Engineer: The target is DNA polymerase III subunit chi from Roseibium.

Target sequence: MLHPRTTCLNDATNRNTNDMPTEVLFYHLTHKPLEEALPQLLLKCLARDWRVVVQTGSAERCQALDAHLWTFADDSFLPHGTKQDGLAELQPVYLTAEQDNPNAAHVRFLVDGAAPPALASYERVIFMFDGRDQEAVAEARGHWKDAKAGGFDLTYWQQTPAGGWERKA

Starting binder: SMIKKILATMTINLQYLIRKLKRIKKRINDLLADPNTPGEDKGVLTVIKPIIIVLIKILEKMFDKSLSEYEKQ

Analyst: Every structure and outcome here is a prediction, and none rests on binding measurements.

Engineer: The first step mutates the binder's first helix: I to N at position 12 and K to Y at position 20. What happens?

Analyst: I12 nestles against the target's L87, L90, Q91 and P92, while K20 touches W70 and hydrogen-bonds to the S76 backbone. Predicted binding is far weaker, with no reliable placement of the binder. Polar asparagine probably suits that greasy patch poorly, but either mutation could be responsible.

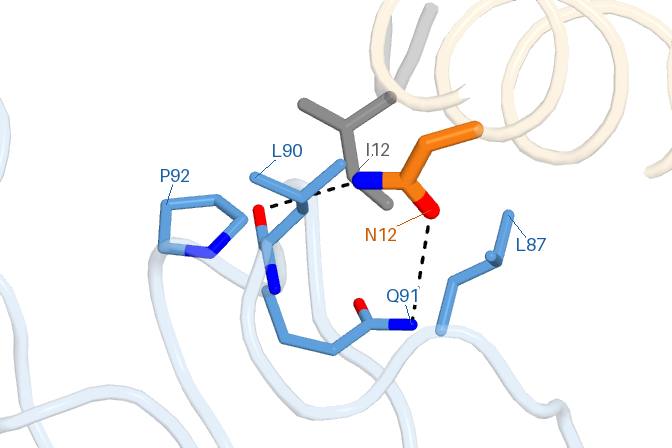
I to N at position 12 near target L87, L90, Q91 and P92, with the old side chain gray, the new one orange and target residues blue. Here and below, any dashes link polar atoms that lie close in one sampled model; some don't hold up in repeat predictions, and the text doesn't count them.

Engineer: What about R to M at position 19 with P to G at position 50?

Analyst: R19 lies against the target's W70 and D85, forms a salt bridge with D85 and hydrogen-bonds to the H80 backbone. P50, in the second helix, has no lasting contact. The pair is predicted to be harmless, though it isn't kept. Methionine retains only W70, suggesting that the polar bonds are dispensable.

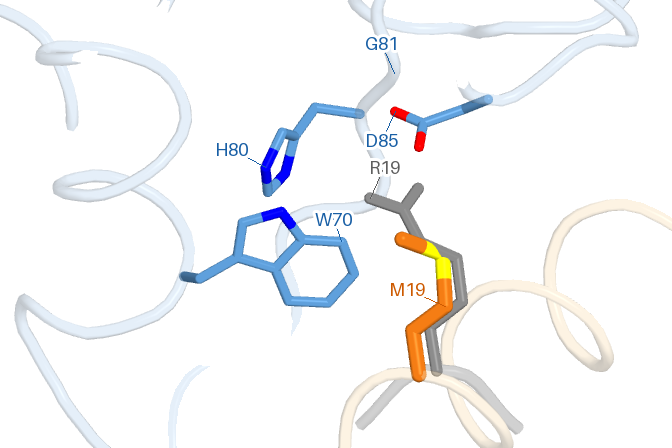
R to M at position 19, with target W70, H80 and D85.

Engineer: And F to L at position 63 with Y to F at position 70, in the binder's second helix?

Analyst: F63 rests on the target's L87, and Y70 on its L90. This variant is predicted to bind worse. F70 still meets L90, but L63 loses L87. The smaller leucine may fall short, although the missing tyrosine hydroxyl could also matter.

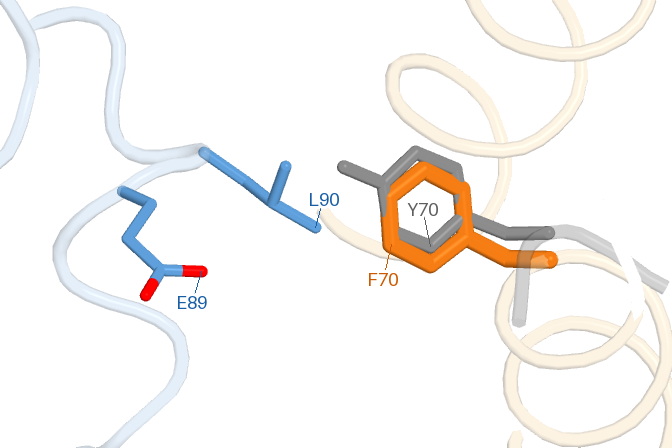
Y to F at position 70, beside target E89 and L90.

Engineer: How does K to I at position 20 fare?

Analyst: It replaces the lysine that reaches the target's W70 and S76 backbone, and it is expected to hurt. Isoleucine touches F77 instead, while binder N13 loses F77. A short, branched hydrocarbon cannot supply lysine's hydrogen bond, which may explain the cost.

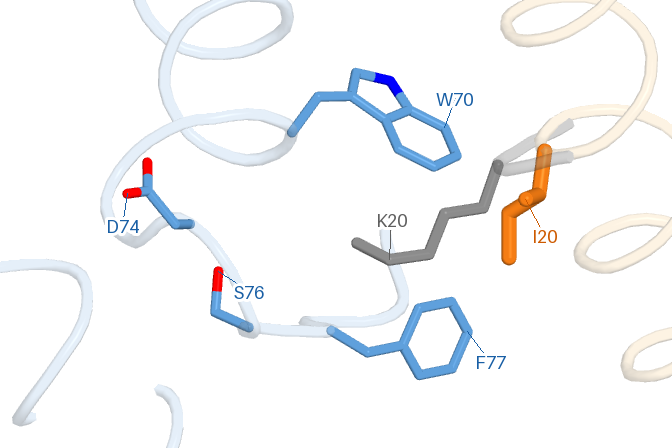
K to I at position 20, among target W70, S76 and F77.

Engineer: Next comes T to R at position 11 with R to T at position 19.

Analyst: T11 only grazes the target's L87 and L90, while R19 spans W70, H80 and D85. The variant comes out far behind in the prediction, without a dependable binding arrangement. Threonine may be too short to cover W70, or arginine may crowd the leucines.

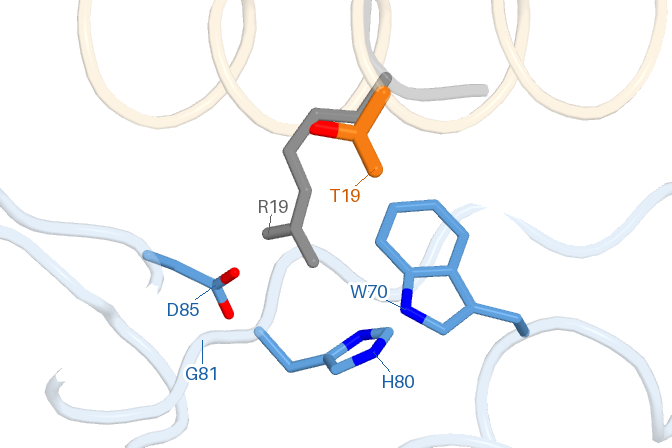
R to T at position 19, overlaid on the earlier design's pose, with target W70, H80 and D85.

Engineer: What of N to L at position 13, Q to N at position 15 and R to W at position 23?

Analyst: N13 touches the target's F77, Q15 hydrogen-bonds to Q91 and the D85 backbone, and R23 leans on W70. Together these mutations are predicted to be very harmful. No trustworthy complex emerges, so the cause stays unclear.

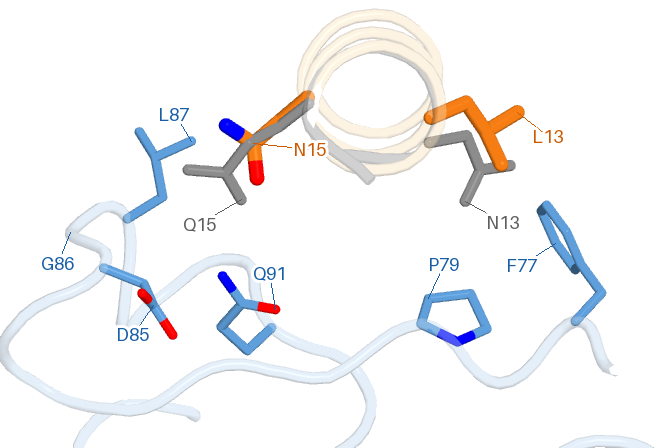
Q to N at position 15 and N to L at position 13, near target F77, D85, L87 and Q91.

Engineer: And Q to D at position 15 alone?

Analyst: That replaces the glutamine bonded to the target's D85 and Q91. It is predicted to bind better and becomes the baseline. The hydrogen bonds vanish, but D15 meets L87 and binder T11 settles against L90. Closer packing may outweigh those bonds, though a gain from placing an acid near D85 is surprising.

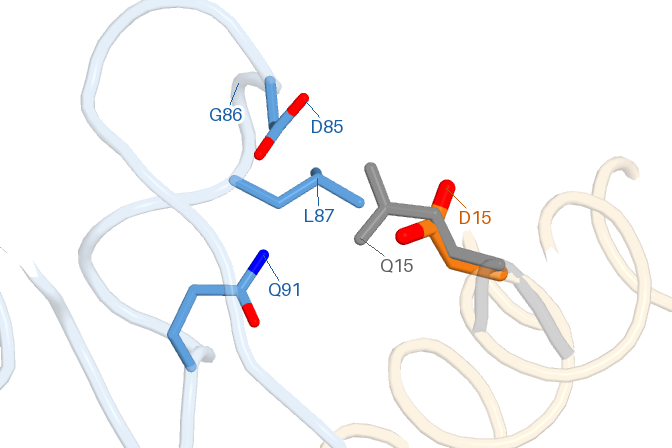
Q to D at position 15, with target D85, L87 and Q91.

Engineer: What does R to S at position 19 do?

Analyst: It removes the arginine contacting the target's W70, H80 and D85. Predicted binding is much weaker, and the binder's placement becomes uncertain. Since methionine was tolerated and both short replacements fare badly, reaching W70 probably matters more than charge.

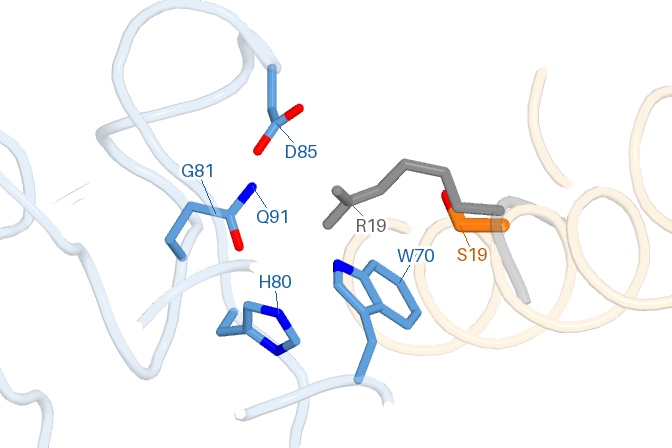
R to S at position 19, superimposed on the earlier design's pose, with target W70, H80 and D85.

Engineer: Now take D to W at position 15 with D to N at position 30.

Analyst: D15 touches the target's L87, while D30 makes no regular contact. The pair is predicted to be helpful and becomes the baseline. W15 spreads across D85, L87 and Q91. Binder L17 loses a contact with F77, and R19 gives up its H80 bond and D85 packing but keeps the salt bridge. The broad ring plausibly drives the gain, though N30 may contribute.

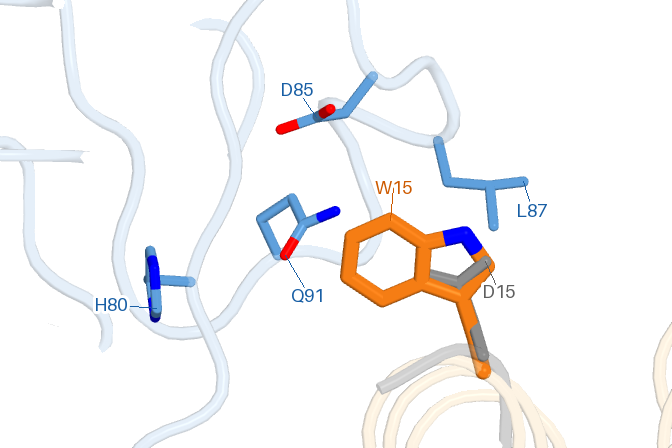
D to W at position 15, beside target D85, L87 and Q91.

Engineer: How about W to R at position 15 with R to L at position 23?

Analyst: W15 covers the target's D85, L87 and Q91, and R23 contacts W70. This variant is predicted to bind far worse. R15 touches D85 and hydrogen-bonds to the D85 and G86 backbone, while L23 retains W70. Binder T11 loses L90, and K20 trades its S76 backbone bond for bonds to W70 and A73. The new bonds may not repay the packing lost around the target's leucines, but neither mutation is isolated.

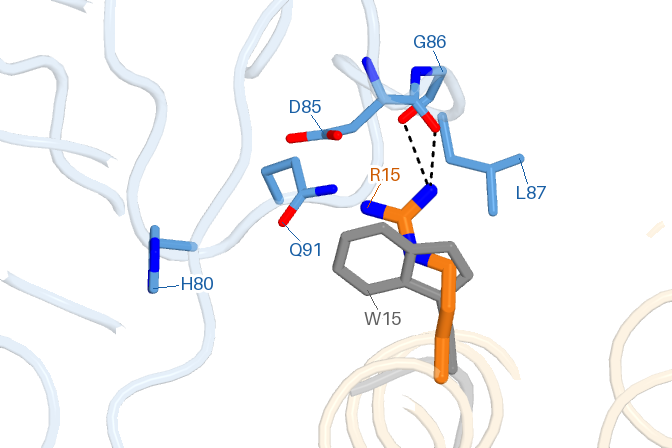
W to R at position 15, with target D85, G86, L87 and Q91.

Engineer: And R to K at position 19?

Analyst: R19 now touches the target's W70 and pairs with D85. Predicted binding is essentially unchanged, so the baseline stays. Lysine, also long and positive, preserves both interactions.

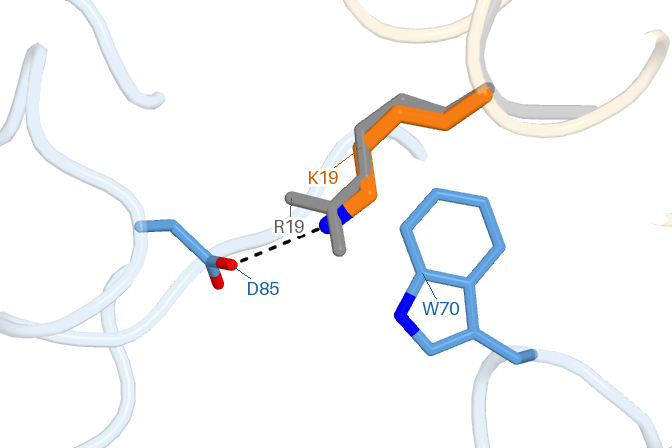
R to K at position 19, with target W70 and D85.

Engineer: What if I to T at position 6 and I to V at position 18 accompany R to K at position 19?

Analyst: Neither isoleucine consistently touches the target, while R19 engages W70 and D85. The trio comes out ahead in the prediction and becomes the baseline. K19 keeps those interactions, and T6 and V18 add none. Lysine alone was neutral, which points to the other mutations or the combination, but the contacts don't explain the gain.

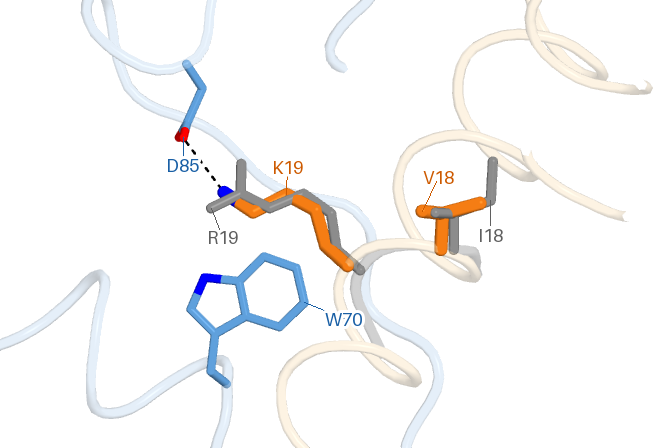
R to K at position 19 and I to V at position 18, with target W70 and D85.

Engineer: Next is K to A at position 5, K to L at position 25 and M to L at position 62.

Analyst: Of these, only K5 engages the target, through a salt bridge with D49. The set is predicted to be harmless, and the baseline stands. None of the replacements makes a lasting contact, so the bridge looks expendable.

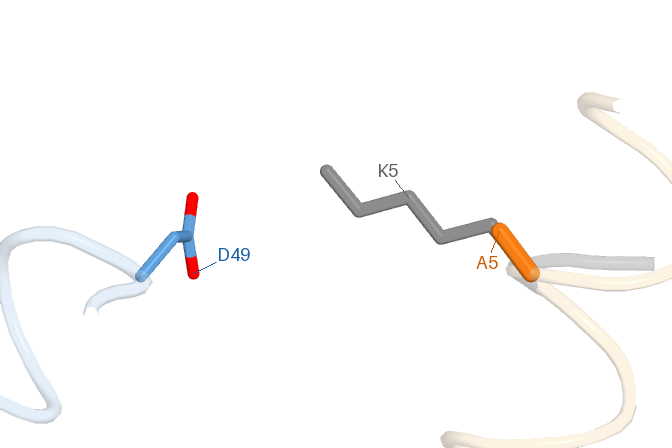
K to A at position 5, near target D49.

Engineer: And K to A at position 5 with I to K at position 24 and N to D at position 36?

Analyst: K5 pairs with the target's D49, while I24 and the loop residue N36 have no regular partner. The variant comes out level in the prediction and isn't kept. The replacements make no stable contacts, and binder W15 exchanges Q91 for W70, apparently without cost.

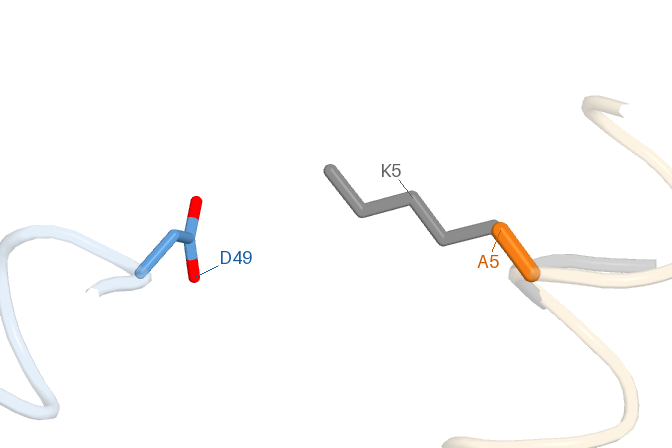
K to A at position 5, beside target D49.

Engineer: What about K to A at position 5 by itself?

Analyst: This isolates the lysine paired with the target's D49. It is expected neither to help nor to hurt, so K5 stays. Alanine loses the bridge, which probably contributes little because water competes for exposed charges.

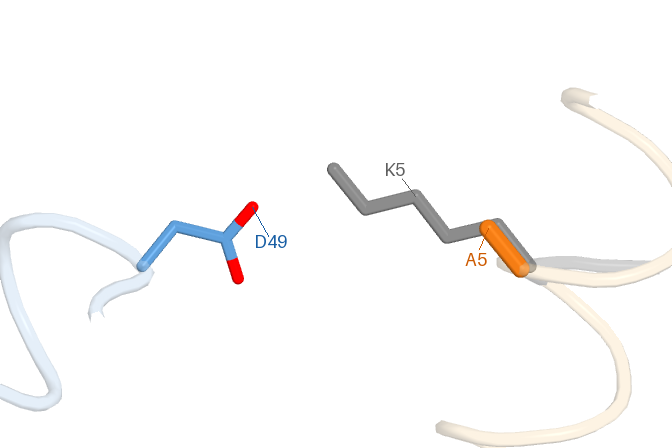
K to A at position 5, with target D49.

Engineer: And R to M at position 23?

Analyst: R23 lies along the target's W70. Predicted binding is about the same, leaving the baseline in place. Methionine keeps that contact, and binder W15 again trades Q91 for W70. A long, flexible side chain seems sufficient here, even uncharged.

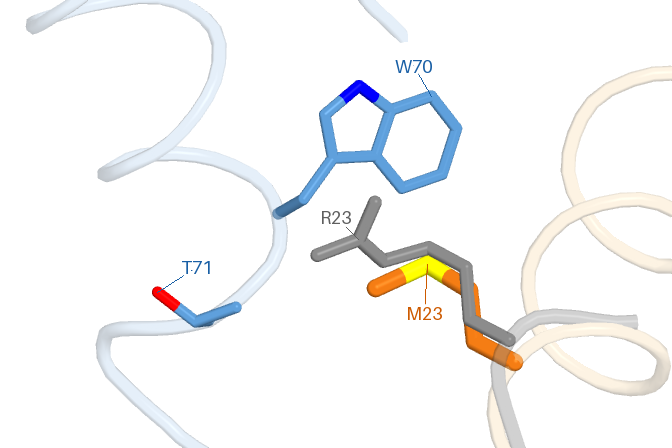
R to M at position 23, beside target W70 and T71.

Engineer: Which design is best overall?

Analyst: The baseline from step twelve, which is predicted to bind far better than the start. It carries I to T at position 6, Q to W at position 15, I to V at position 18, R to K at position 19 and D to N at position 30.

Final binder: SMIKKTLATMTINLWYLVKKLKRIKKRINNLLADPNTPGEDKGVLTVIKPIIIVLIKILEKMFDKSLSEYEKQ

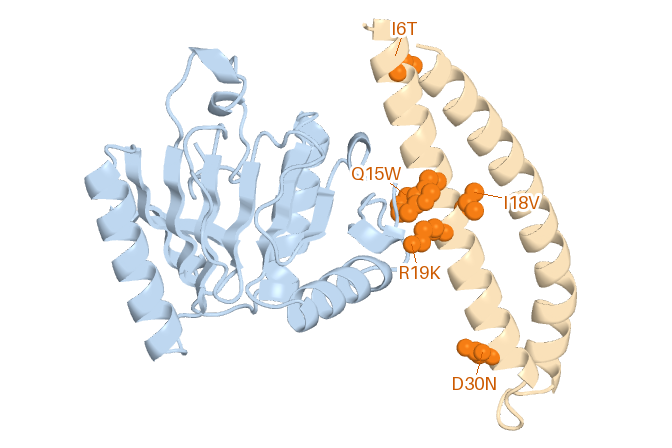
The whole final complex, with the target pale blue, the binder pale orange and side chains that differ from the start as orange spheres.

Engineer: What does this target want from a binder?

Analyst: The predictions favor covering two patches. Around the target's L87 and L90, they favor hydrophobic packing from binder I12, W15, F63 and Y70, with T11 alongside, though that evidence comes largely from combined mutations.

Around the target's W70, they favor long side chains: arginine, lysine or methionine at binder position 19, arginine or methionine at 23, and lysine at 20, which reaches the S76 backbone. Binder Y16 touches W70 and F77 through P79 and hydrogen-bonds to the L78 backbone, but it was never varied.

The predictions argue against short side chains at 19 and isoleucine at 20 and, less certainly, against asparagine at 12, arginine at 15 and leucine at 63. Salt bridges to the target's D49 and D85 appear optional when the packing is preserved.